An exposed β-strand edge beside a patch of hydrophobic side chains poses a double problem: a binder has to satisfy backbone hydrogen-bonding groups while covering nonpolar surface bordered by charges. The RWD domain of the Schizosaccharomyces pombe E3 ubiquitin-protein ligase itt1 presented such a site to a 93-residue minibinder.

Target sequence: DELIALQSIYPEIHLDGNNYGRLNIPVNTESDYFLSFKSPDESTLTDTIVVRHFPDLVMEFFLPEAYPFNSPPTFFLKSSWLPLKQKRVLTSSLIKLWNEIHDCVLFDAIEHVRSIATIA

Starting binder: SRRIVISNAEAAKMLIGYVEDYRNKGSVPASVPTDIRDLLEVLAKRVTSPEDKRIIAALFALNDRGVRKGFSDERLDAMYDLLEELEARLRAQ

All structures and binding outcomes here were computed, and none should be taken as an experimental measurement. Each variant was built on the best design so far, the incumbent, and compared with it. Swaps always refer to binder residues.

With Tyr18Ile/Thr34Tyr installed, the design was predicted to be an inferior binder. Tyr18, in the first helix, had hydrogen-bonded to the backbone of target His53 and lain against His53, Phe54 and Pro55. Isoleucine, shorter and without a hydroxyl, reached only Pro55. Binder position 34 made no steady contact either way, so losing Tyr18 was the likelier cause, though the swaps were not separated.

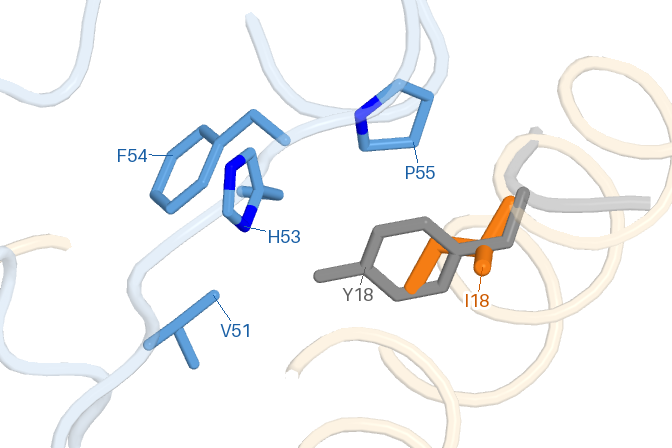
Tyr18Ile, with the old side chain gray, the new one orange, and target Val51, His53, Phe54 and Pro55 blue. In every panel, a dashed line is a polar contact in that particular model; some don't hold up in repeat predictions, and the text doesn't count them.

Computationally, the binder carrying Arg2Trp bound comparably to the incumbent. This strand position kept its backbone pairing with target Phe34 and its contact with Tyr33, and the indole also reached Ala117 and Thr118. Hydrogen bonds were lost elsewhere, perhaps offsetting the added surface, and the swap was not kept.

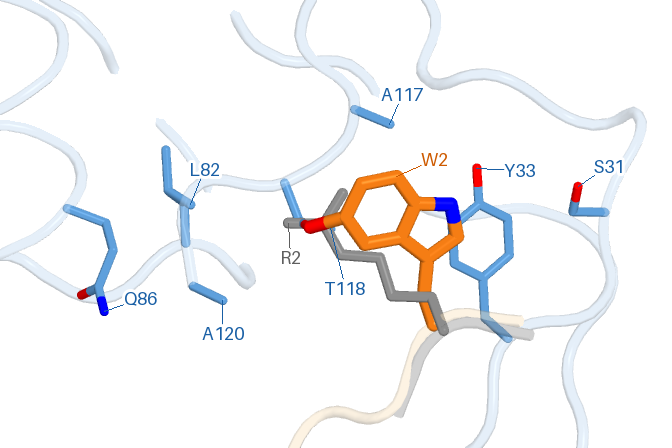
Arg2Trp near target Tyr33, Ala117, Thr118 and Ala120.

With Arg2Ser, the modelled association seemed to hold. Even this small residue touched target Tyr33 and paired with Phe34, suggesting that the backbone mattered more here than the side chain. The starting design remained the incumbent.

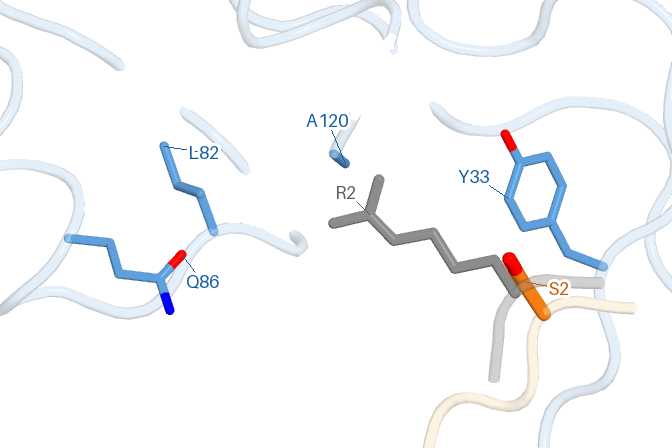
Arg2Ser with target Tyr33, Leu82, Gln86 and Ala120.

For Ala11Arg/Val42Tyr, the computed verdict was destabilizing for binding. Arg11 touched target Phe37 as alanine had. In the second helix, Tyr42 retained target Phe37 and Asp47 and hydrogen-bonded to Thr46, but gave up Ile49. Nearby, binder Arg46 lost its hold on target Phe37 and the Lys38 backbone. The larger ring may have crowded this corner, although the arginine at position 11 could also have contributed.

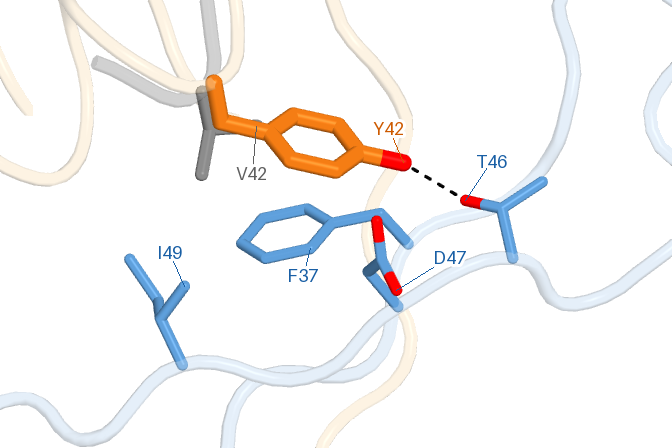
Val42Tyr among target Phe37, Thr46, Asp47 and Ile49.

On swapping in Arg2Leu/Ile4Leu, predicted binding stayed put. Both residues preserved the strand pairing. Leu4 rested on target Leu35 and Phe54 just as isoleucine had, and Leu2 added a contact with Phe54. Hydrogen bonds elsewhere came and went, and the pair was not adopted.

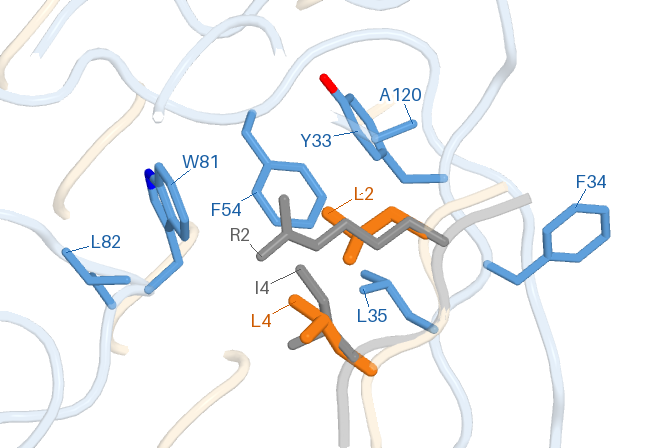
Arg2Leu/Ile4Leu beside target Tyr33, Phe34, Leu35 and Phe54.

Binding with Arg2Val/Arg3Lys was expected to hold. Val2 reproduced the old contacts, while Lys3 stayed against target Phe34 but lacked arginine's hydrogen bond to Ser36. That bond appeared dispensable in this setting, and the incumbent was unchanged.

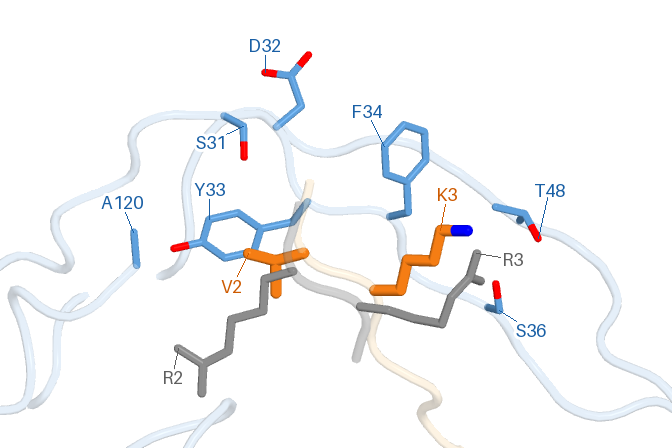
Arg2Val/Arg3Lys with target Tyr33, Phe34, Ser36 and Thr48.

With Ile6Val/Leu39Ile installed, the design was predicted to be a superior binder and became the incumbent. Val6 still covered target Leu35 and Phe37, and its backbone now paired with Lys38 as well as Ser36. In the second helix, residue 39 shifted from target Ile49 to Leu35. Longer strand pairing and a better hydrophobic fit could both have helped. Neither swap could be credited alone, and the Lys38 bond had also appeared with Arg2Leu/Ile4Leu without a net gain.

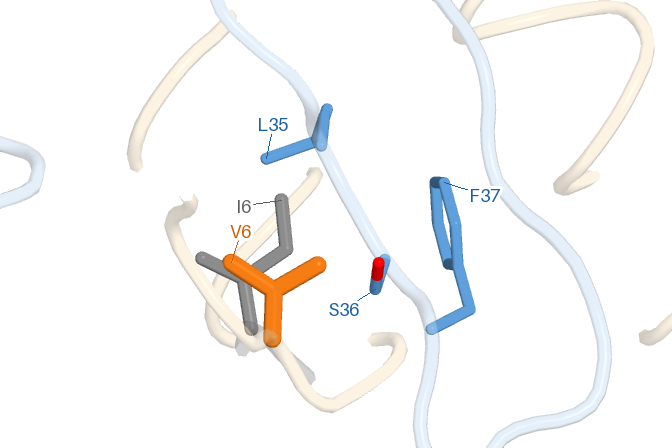
Ile6Val alongside target Leu35, Ser36 and Phe37.

Computationally, the binder carrying Met14Phe compared favorably with the incumbent, and the swap was carried forward. From the first helix, methionine had touched target Leu35, Phe54 and Pro55. Phenylalanine kept these neighbors and extended to Trp81, while binder Leu43 came into contact with target Phe37. A rigid aromatic ring probably filled this nonpolar patch more completely than a flexible thioether chain.

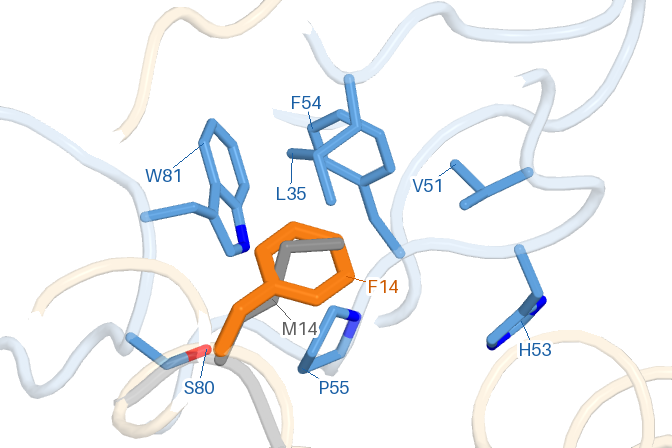
Met14Phe amid target Leu35, Phe54, Pro55 and Trp81.

With Ile4Leu/Ser7Thr, the modelled association seemed to improve slightly, and this variant took over as incumbent. Leu4 maintained the backbone bonds to target Phe34 and Ser36 and the contacts with Leu35 and Phe54. Loop residue 7 only grazed target Lys38, before and after. Elsewhere, binder Asn24 gained a hydrogen bond to the target's own Asn24, and binder Tyr18 drew away from target Phe54. These contacts did not clearly explain the small gain.

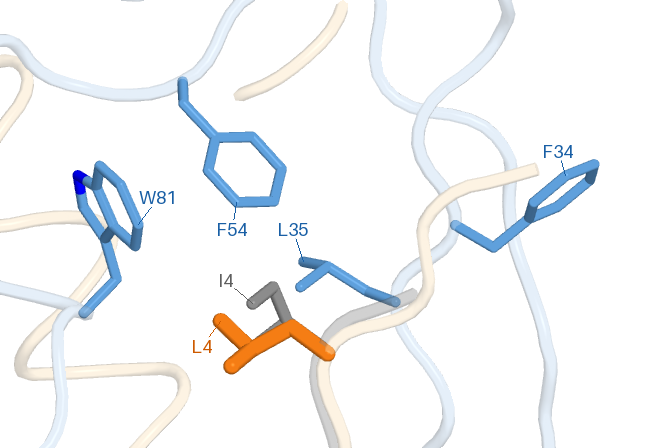
Ile4Leu next to target Phe34, Leu35, Phe54 and Trp81.

The computed verdict on Lys25Arg/Val42Phe was that it destabilized binding. Arg25 preserved the salt bridge to target Asp56 but lost lysine's contact with target Asn24, whose hydrogen bond with binder Asp21 also disappeared. Phe42 met the same target residues as valine: Phe37, Asp47 and Ile49. An aromatic residue at 42 had again accompanied a setback, hinting at limited room, but neither variant isolated that position.

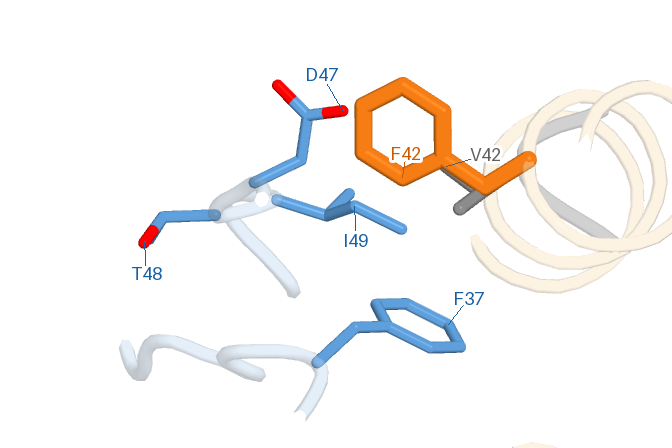
Val42Phe facing target Phe37, Asp47, Thr48 and Ile49.

For Asp35Asn/Asp38Asn, predicted binding stayed where it was. Both aspartates, on the second helix, had formed salt bridges with target Arg52, which the neutral amides gave up. Asn35 still touched target Val51 and bonded to the His53 backbone, and Asn38 met Ile49. The salt bridges may have been worth little, as is common where water competes for charges. The incumbent stood.

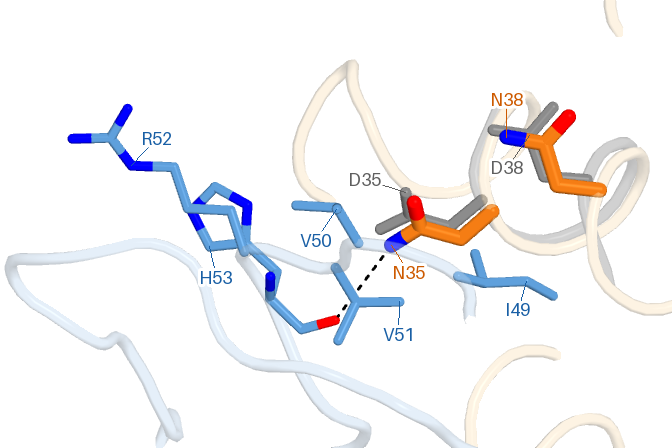
Asp35Asn/Asp38Asn opposite target Ile49, Val51, Arg52 and His53.

Binding with Asn24Arg/Asp35Asn held in the prediction. Binder residue 24 lost its hydrogen bond to target Asn24 and found no lasting partner. Asn35 retained only target Val51, without the polar links to Arg52 and His53. New contacts, such as binder Phe14 with target Val51, may have compensated, but these polar interactions again looked negotiable. Neither swap was retained.

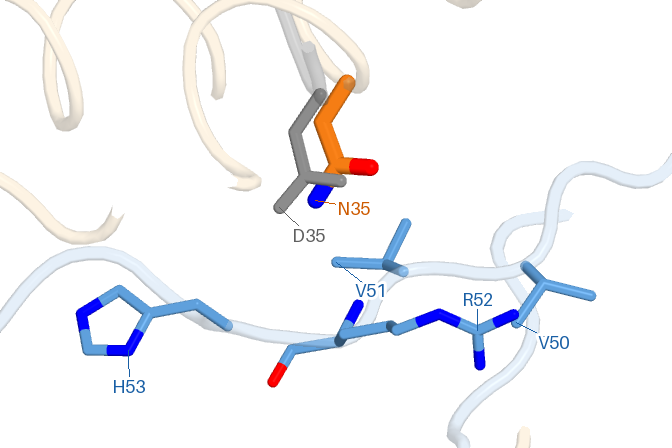
Asp35Asn with target Val50, Val51, Arg52 and His53.

With Leu4Tyr installed, the design was predicted to be an equivalent binder, so leucine stayed. Tyrosine preserved the strand pairing and the contact with target Phe54, while trading Leu35 for Trp81. The position evidently had room for a ring, with one hydrophobic contact plausibly standing in for another.

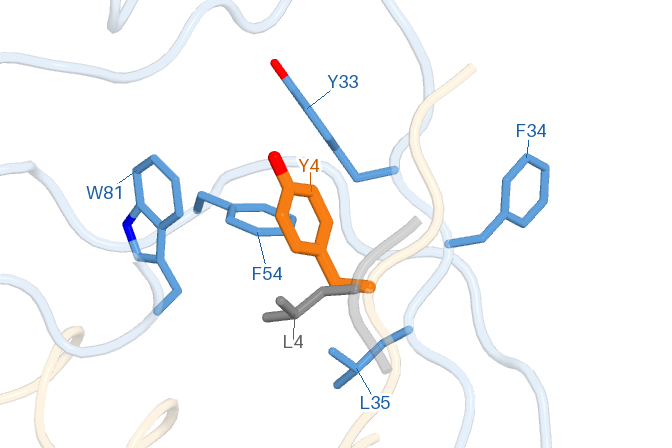
Leu4Tyr near target Tyr33, Leu35, Phe54 and Trp81.

Computationally, the binder carrying Leu4Gln/Tyr18Leu bound less well than the incumbent. Gln4 kept the strand pairing and target Leu35 and bonded to the Trp81 backbone, but lost Phe54. Leu18 touched target His53 and Pro55 but could not supply tyrosine's hydrogen bond to the His53 backbone. Either a polar amide in nonpolar surroundings or the missing hydroxyl could have been responsible; the latter would also fit the variant containing Tyr18Ile.

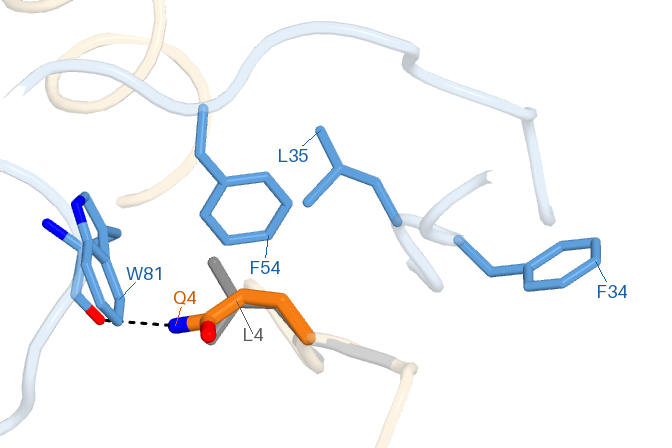
Leu4Gln among target Phe34, Leu35, Phe54 and Trp81.

The best design overall carried Ile4Leu/Ile6Val/Ser7Thr/Met14Phe/Leu39Ile. It was predicted to bind far better than the start, and its interface was modelled with confidence.

Final binder: SRRLVVTNAEAAKFLIGYVEDYRNKGSVPASVPTDIRDILEVLAKRVTSPEDKRIIAALFALNDRGVRKGFSDERLDAMYDLLEELEARLRAQ

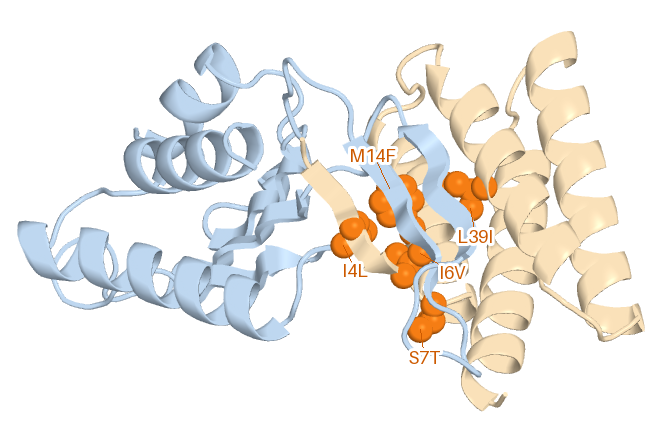
The whole final complex, with the target pale blue, the binder pale orange, and side chains that differ from the start as orange spheres.

Taken together, the predictions favored a binder strand whose positions 2, 4 and 6 paired through the backbone with target Phe34, Ser36 and Lys38. Position 2 accepted very different side chains, and position 4 accommodated isoleucine, leucine or tyrosine against target Phe54. The clearest single preference was for phenylalanine at 14, among target Leu35, Phe54, Pro55 and Trp81. The β-branched Val6 and Ile39 were favored as a pair, together covering target Leu35 and Phe37.

Around that core, the predictions favored keeping binder Tyr18 for its bond to the target His53 backbone, a compact Val42, a small Ala11, and Lys25 beside target Asp56. The acidic residues facing target Arg52 could be neutralized at no evident cost. The changes to avoid were aliphatic replacements for Tyr18, aromatic rings at 42 and possibly glutamine at 4, though each was seen only alongside another swap.